Scientist: The target is a metal-binding protein, or possibly one domain of it, and the binder is a 71-residue minibinder.

Target sequence: MNRYTYPLMLSATLMLGSATALAEMPEEATLYKHPQCGCCDEYASFLEEETGVDVTIVETVDLEPIKADAGVPHGLGACHTIEMGNYVIEGHVPLMALQKLFEERPDVDGVGLAGMPVGTPGMPGEQQAPYEVYTFTDGKGTPFMTL

Starting binder: NERFFELLEMYFYDAFSEEAEEQLRPFVEAEDLDGIIEFAKDYFRENDILYGSDLSLAVNLEQIFEQVFNQ

Folding the sequences together gives this model.
């Protein structure tokens, strides 16, 4: 009976299919970076490996218009800016914060982590300070997650 | 020392005005990491610039400093 009494154990397969309500990552992202930024390429690889997103890299020497259009608060910016789904991802945002973002889908423009802290994706080394991730809208940020 | 300011722009994206960078320059020229950190902490507080904790700010400034002066 174990082999055939639970052919509805294909129902367990259907329950796996029903898990589509979990945090689904976007299929595509665009990463804007300065041509000389190597850590930005490492972050793009991290995104593809960990989320399955297809990252298109766009090199530009002037990120200011892109960050301004994205509503990135002054001080919160980093060496790259990412468009992913309906959100802007600013800087080396860790996976747990990305997962929370796409699980909760808050009504914000994006999330950001200031600078290039050691130990974040794309930045080798051990963590030296908490990673304080903020949501932002129209140049104003609100705490989102501390890692 | 212009490399310091190039990295500063990359790390903090337009957080420091040109005037603020000129005020910071003597600390950079003196290789005064503590002076750099204290200037930045005061500047961000007085201008209501969102960055995170003082520790996070200091760590990022130390990273820039090490890249410029400890190659």

Where do they meet?

Colleague: Mostly on the target's loops: Pro73 to Cys79, Ala114 to Val118, and Gln128 to Pro130. A helix contributes Leu63, Glu64 and Lys67, and a strand adds Glu132 and Tyr134. All the structures and binding changes here are computational predictions, not experimental observations.

Scientist: Take Leu55→Glu in the binder's fourth helix. Any binding penalty?

Colleague: None; it's a predicted bonus. Both side chains rest against the target's Ala129, so the local contact doesn't explain the gain. Elsewhere, binder Tyr13 picks up target Leu63 and binder Leu50 picks up target Leu76, while binder Tyr51 leaves target Ala114. This becomes the working design, the one we build on and compare against.

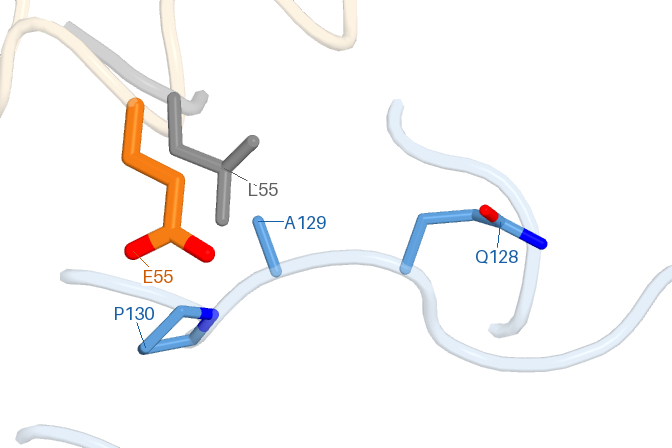
Leu55→Glu, with the old side chain gray, the new one orange, and target Gln128, Ala129 and Pro130 blue. Throughout, dashed lines are the polar contacts of just the one model drawn; the discussion ignores those that don't recur across predictions.

Scientist: What would you expect from Ser53→Trp, in the loop before that helix?

Colleague: Weaker binding, likely. Ser53 hydrogen-bonds to the target's Glu132 through both its backbone and its side chain. With tryptophan, no reliable bound arrangement emerges. Losing the hydroxyl or crowding the loop could be responsible. Serine stays.

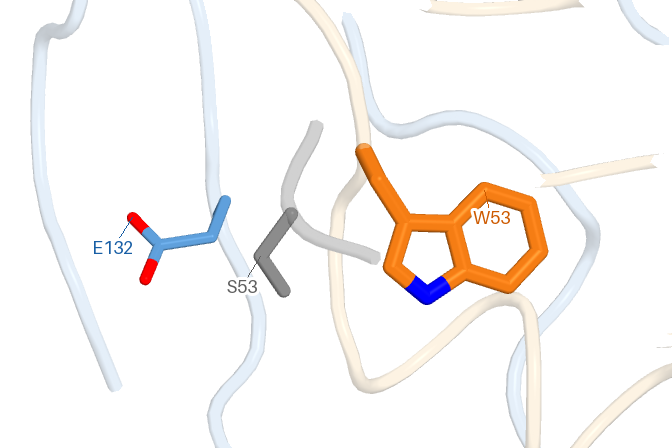
Ser53→Trp beside the target's Glu132.

Scientist: True or false: with Phe12→Ile + Leu50→Tyr, the binder no longer matches the working design.

Colleague: True; predicted binding is far weaker. Both are loop positions: Phe12 grazes target Gly75, Gly77 and Gly115, while Leu50 nestles against target Pro73, Leu76 and Tyr134. The altered binder can't be placed with confidence, so its contacts are unknown and neither substitution can be singled out.

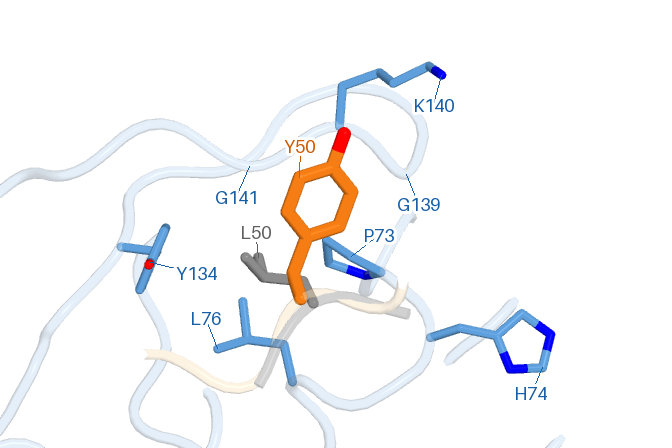
Leu50→Tyr among target residues including Pro73, Leu76 and Tyr134.

Scientist: After Tyr11→Met + Ile49→His, is binding better or not?

Colleague: Not; it's predicted to be worse. In the first helix, Met11 still lies against target Gly115 and Met116, but lacks tyrosine's backbone hydrogen bond to Gly115. Ile49 leans on target His74, which His49 only brushes. Binder Ser53, Asn60 and Gln63 also lose hydrogen bonds, suggesting that the pair loosens the wider interface.

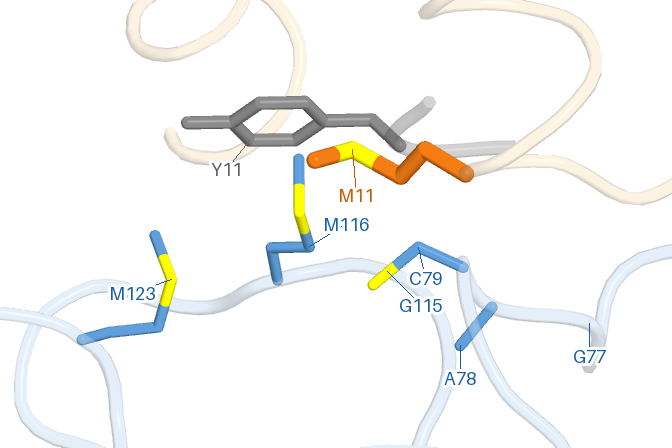
Tyr11→Met near target residues including Gly115, Met116 and Met123.

Scientist: Does Leu50→Arg + Asn60→His carry any penalty?

Colleague: Yes, a large predicted one, and the complex has no dependable pose. Arginine brings a charge to where leucine meets the target's largely nonpolar Pro73, Leu76 and Tyr134. Histidine replaces the amide that hydrogen-bonds to the backbone of target Met116. Either could hurt, and neither is kept.

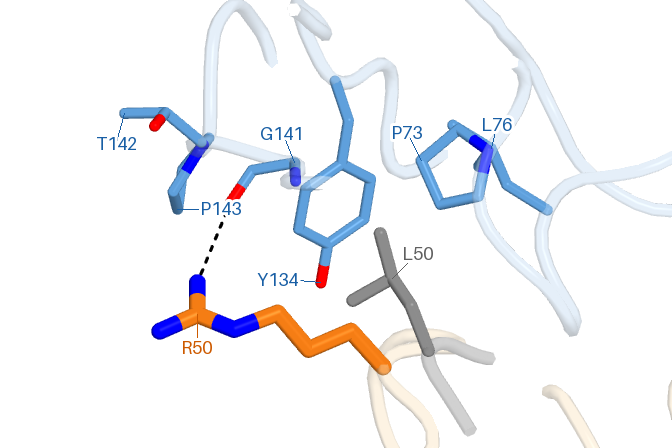
Leu50→Arg with target Pro73, Leu76, Tyr134 and Gly141.

Scientist: What should I expect from Tyr11→Thr alone?

Colleague: Expect roughly unchanged binding. Threonine keeps the contact with target Gly115 and Met116, though the backbone hydrogen bond goes, and binder Tyr51 regains target Ala114. Apparently the aromatic ring isn't essential here. With no clear gain, the working design retains Tyr11.

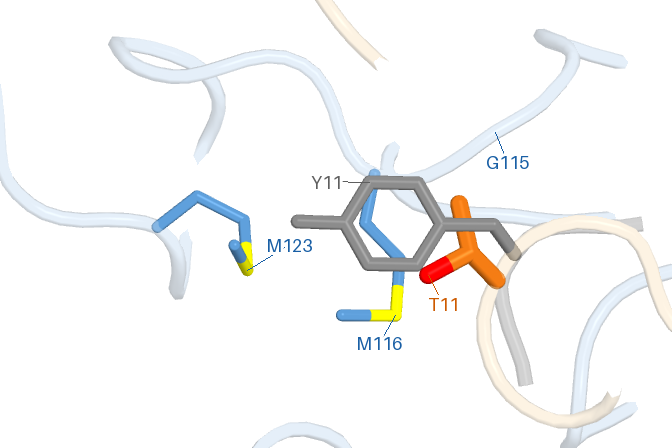
Tyr11→Thr alongside target Gly115, Met116 and Met123.

Scientist: True or false: with Asn60→Gln in the fourth helix, the binder holds the target less well.

Colleague: False; it's predicted to bind better. Asparagine hydrogen-bonds to the backbone of target Met116. Glutamine keeps that bond, adds one to the backbone of Ala114, and settles against Gly115 and Pro117. Its extra methylene plausibly lets the amide reach further along this target loop. The gain comes even though binder Ser53 loses its bonds to target Glu132, and binder Gln63 its bond to Met116. Gln60 joins Glu55 in the working design.

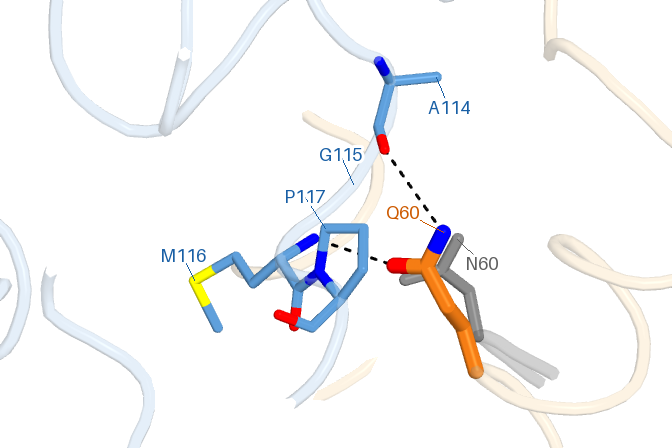
Asn60→Gln beside the target segment from Ala114 to Pro117.

Scientist: With Phe12→Tyr + Ile49→Leu, is binding better or not?

Colleague: Better, yes, by a large predicted margin. Phe12 now sits against target Gly115, and Tyr12 extends that contact to Ala114. Leucine, branching further from the backbone than isoleucine, covers target Gly75 as well as His74. Binder Tyr13 gains a backbone hydrogen bond with target Gly77, and binder Tyr51 reaches target Pro73 as Leu50 withdraws from that patch. The binder's loops seem to reseat, though I can't divide the credit. Both substitutions are carried forward.

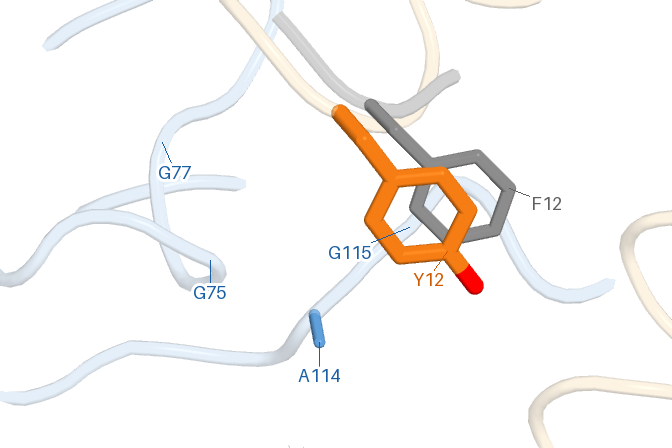
Phe12→Tyr with target Gly75, Gly77, Ala114 and Gly115.

Scientist: And Tyr12→Arg + Tyr51→Arg? Any cost to binding?

Colleague: Yes, a heavy computed cost. Tyr12 covers target Ala114 and Gly115, while Tyr51 spreads over target Pro73, Gly75, Leu76, Tyr134 and Gly141. These uncharged surfaces probably suit rings better than flexible, charged chains. There is no trustworthy pose for the arginine design to confirm that.

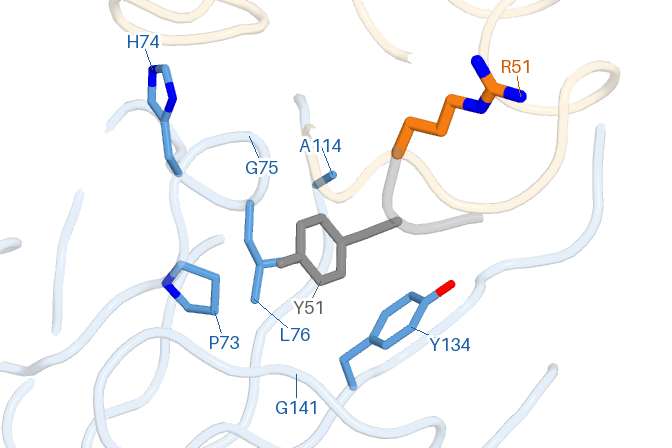
Tyr51→Arg amid target residues including Pro73, Leu76, Tyr134 and Gly141.

Scientist: What would you expect if Ala15→Ser were applied?

Colleague: Expect about the same binding. This loop alanine hardly reaches target Gly75, whereas serine hydrogen-bonds to its backbone. A new bond may only repay the cost of taking both partners away from water. Ala15 remains.

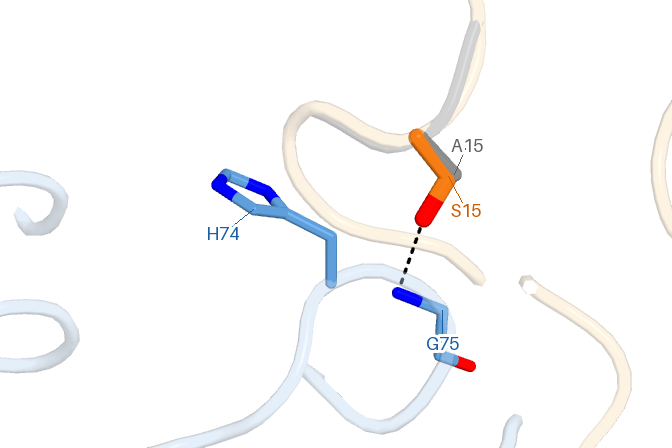
Ala15→Ser next to target His74 and Gly75.

Scientist: True or false: Glu9→Pro + Tyr12→Leu falls short of the working design.

Colleague: True, far short in predicted binding. Position 9 has no persistent target contact either way, but proline lacks a backbone NH and could distort the first helix. Leu12 gives up tyrosine's hold on target Ala114 and Gly115. Binder Tyr11 shifts its backbone bond from target Gly115 to Met116, and binder Tyr13 loses its bond to target Leu63. Either substitution might displace this stretch.

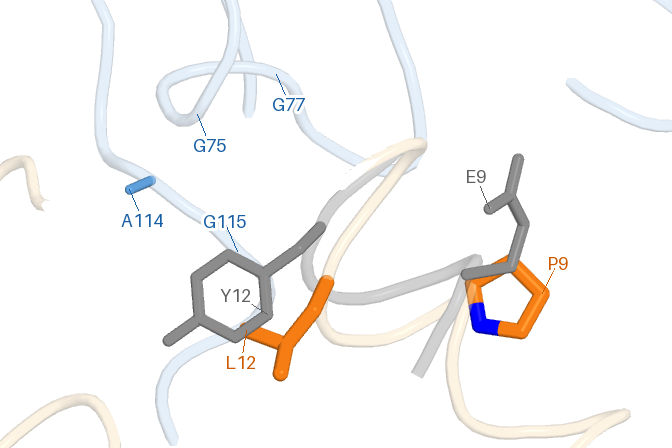
Tyr12→Leu and Glu9→Pro with target Gly75, Gly77, Ala114 and Gly115.

Scientist: Does Tyr51→Leu + Gln63→Met improve binding, or not?

Colleague: No, the prediction is much worse. Leu51 retains target Pro73, Leu76 and Tyr134 but misses Gly75 and Gly141. In the fourth helix, Gln63 hydrogen-bonds to the backbone of target Met116 and Val118. Methionine's side chain can't donate those bonds and merely skims target Gln128. Both the smaller footprint and the missing amide may contribute.

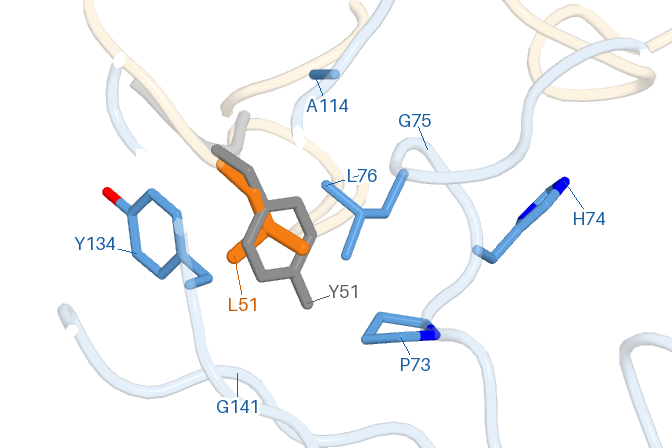
Tyr51→Leu with target Pro73, Gly75, Leu76, Tyr134 and Gly141.

Scientist: Consider Leu49→Gln by itself. Any penalty?

Colleague: Yes, a predicted penalty, although glutamine stays against target His74 and Gly75 and adds a hydrogen bond to His74. Its binder neighbours rearrange: Tyr51 loses target Pro73, Gly75 and Leu76, while Leu50 returns to Pro73, Leu76 and Tyr134. I infer that Leu49 helps hold the loop so that Tyr51 occupies this patch.

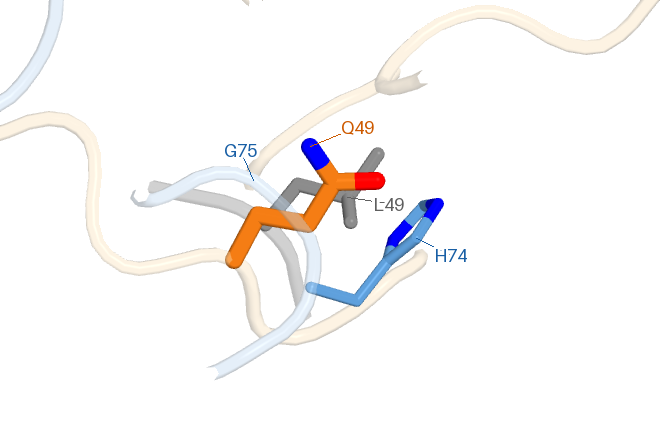
Leu49→Gln beside target His74 and Gly75.

Scientist: What do you expect of Tyr13→Phe + Leu49→Ile?

Colleague: Expect weaker binding. Phe13 preserves the contacts with target Leu63, Glu64, Lys67, Gly77 and Ala78, including the backbone bond to Gly77. Without the hydroxyl, though, it loses the hydrogen bonds to the Leu63 and Glu64 backbones. Ile49 keeps target Gly75 but drops His74, and binder Leu50 again advances as Tyr51 loses contacts. The cost could come from either position.

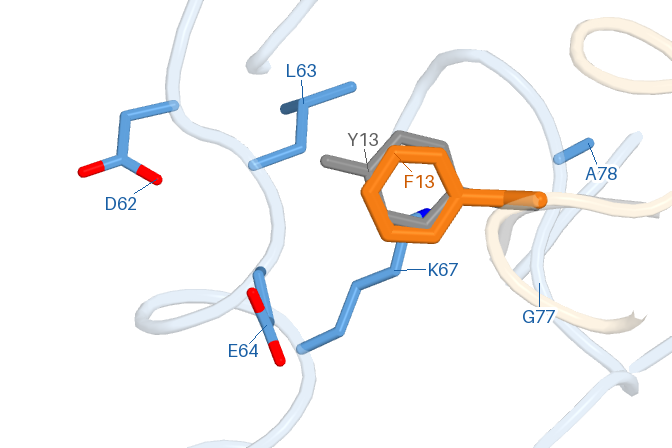
Tyr13→Phe among target Leu63, Glu64, Lys67, Gly77 and Ala78.

Scientist: True or false: with Glu55→Ser, the binder no longer binds as well.

Colleague: False; it's predicted to bind about as well. By now Glu55 only grazes target Gln128, and serine makes no lasting contact. So the earlier gain here may reflect removing leucine more than adding a negative charge. The working design keeps Glu55.

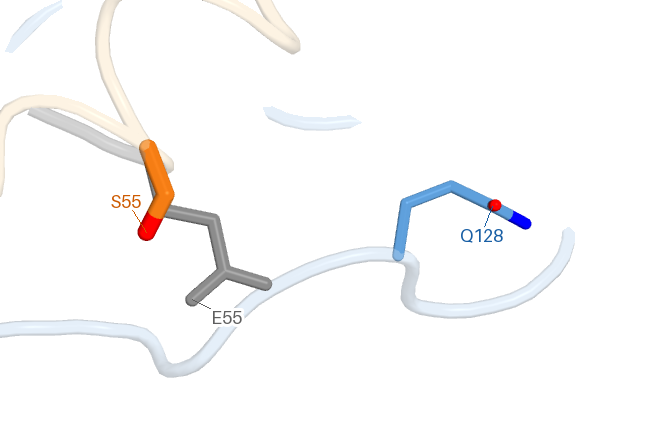
Glu55→Ser near the target's Gln128.

Scientist: After Tyr11→Arg, is binding better or not?

Colleague: Not; computed binding is far worse. Arginine keeps the backbone bond to target Gly115 and the contact with Gly115 and Met116, so its own contacts don't explain the drop. However, binder Gln60 loses its bond to target Ala114 and trades contact with Pro117 for Met116, while binder Gln63 loses its bond to Met116. Since threonine is tolerated in an earlier design, I suspect the long, charged chain more than the missing ring.

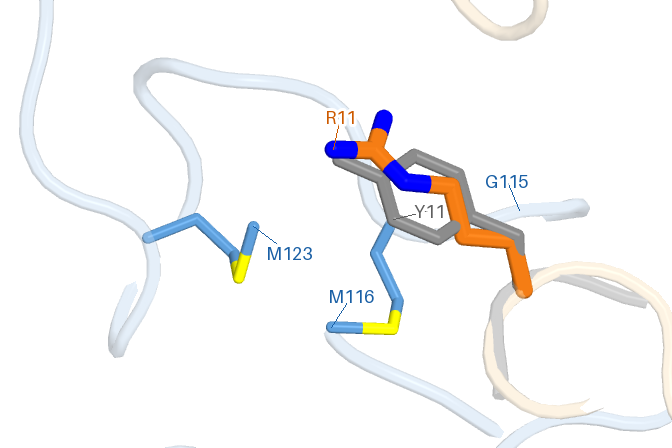
Tyr11→Arg with target Gly115, Met116 and Met123.

Scientist: Does Asp14→Asn + Ser53→Met come with a penalty?

Colleague: Yes, the predictions show one. In the starting binder, Asp14 lies near the target's similarly charged Glu64, but here both aspartate and asparagine have only glancing contact with Glu64 and His74. There may be little repulsion to relieve. Met53 touches target Ala114 but loses the backbone bond to Glu132. Meanwhile binder Tyr12 leaves Ala114 and Tyr11 leaves target Gly115, so methionine may be intruding, though the pairing leaves that open.

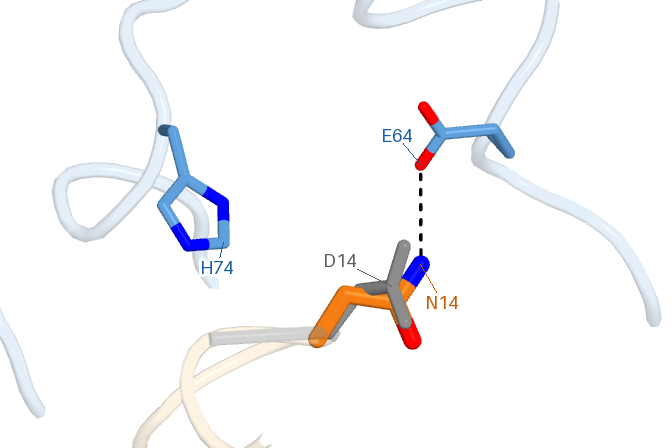
Asp14→Asn near target Glu64 and His74.

Scientist: What would you expect with Gln60→His?

Colleague: Expect much weaker binding. Histidine still fits against target Gly115 and Pro117, but the hydrogen bonds to the Ala114 and Met116 backbones disappear. Its rigid ring probably can't position a donor as the flexible amide does. Binder Tyr11 also loses its bond to Gly115, and new contacts elsewhere with target Met123 and Ala129 don't appear to compensate.

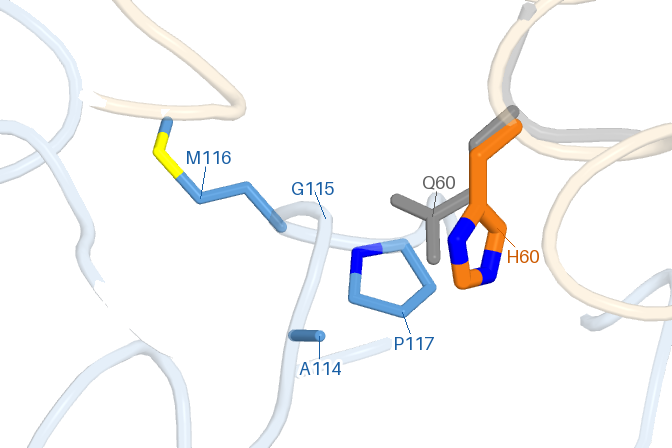
Gln60→His alongside target Ala114, Gly115, Met116 and Pro117.

Scientist: True or false: Ser56→Trp, in the fourth helix, leaves binding below that of the working design.

Colleague: True, it's predicted to bind less well. Serine scarcely meets target Ala129 and Pro130. Tryptophan lies across both, plus Leu113, Ala114, Pro117 and Tyr131, and hydrogen-bonds to the Ala114 backbone. But binder Gln60 loses its own bond to Ala114, and binder Ser53 its bond to target Glu132. The bulky ring seems to displace interactions worth more than those it adds.

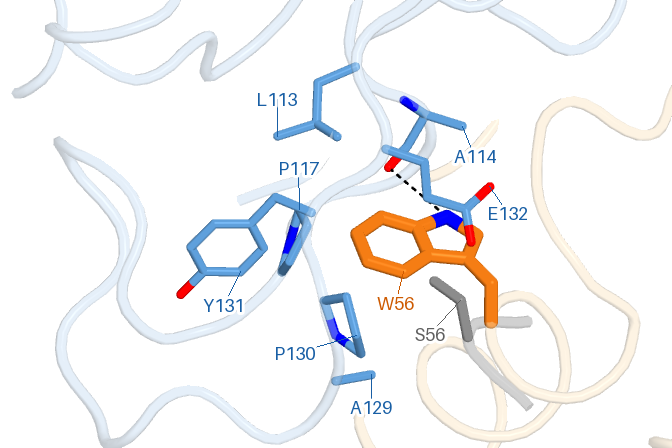
Ser56→Trp among target residues including Ala114, Pro117, Ala129 and Pro130.

Scientist: Which design comes out best overall?

Colleague: The one carrying Phe12→Tyr + Ile49→Leu + Leu55→Glu + Asn60→Gln. It is predicted to bind far better than the starting binder, with a confidently modelled interface.

Its sequence is: NERFFELLEMYYYDAFSEEAEEQLRPFVEAEDLDGIIEFAKDYFRENDLLYGSDESLAVQLEQIFEQVFNQ

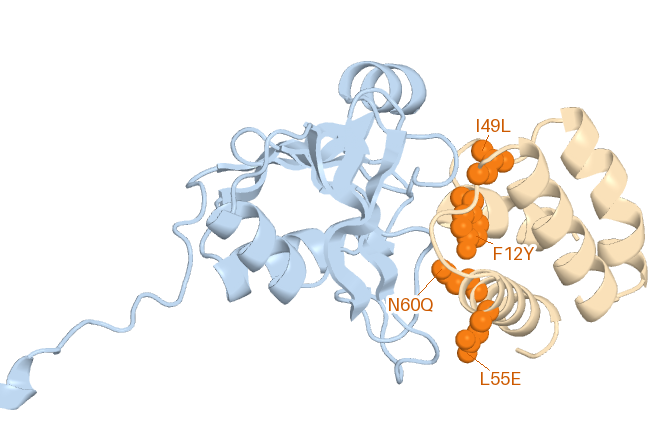
The whole final complex, with the target pale blue, the binder pale orange, and side chains that differ from the start as orange spheres.

Scientist: So what does this target want from a binder?

Colleague: The predictions favor hydrogen bonds to its exposed backbone, supported by uncharged side chains lying against its loops. On the binder, that means glutamines at 60 and 63, reaching the target's Ala114 to Val118 stretch, and Tyr13, reaching target Leu63, Glu64 and Gly77. They also favor Tyr12 over target Ala114 and Gly115, Leu49 against target His74 and Gly75, and Tyr51 across the target patch around Pro73 and Tyr134. The evidence is cleanest for Gln60 and Leu49, since the others change only in pairs.

Binder position 11 accepts tyrosine or threonine, position 55 suits a polar residue, and 53 and 56 are best left small. The predictions discourage arginine at 11, histidine at 60 and glutamine at 49. Less certainly, they discourage arginine at 12, 50 or 51 and proline in the first helix. An added contact alone doesn't ensure better predicted binding, especially when it unseats its neighbours.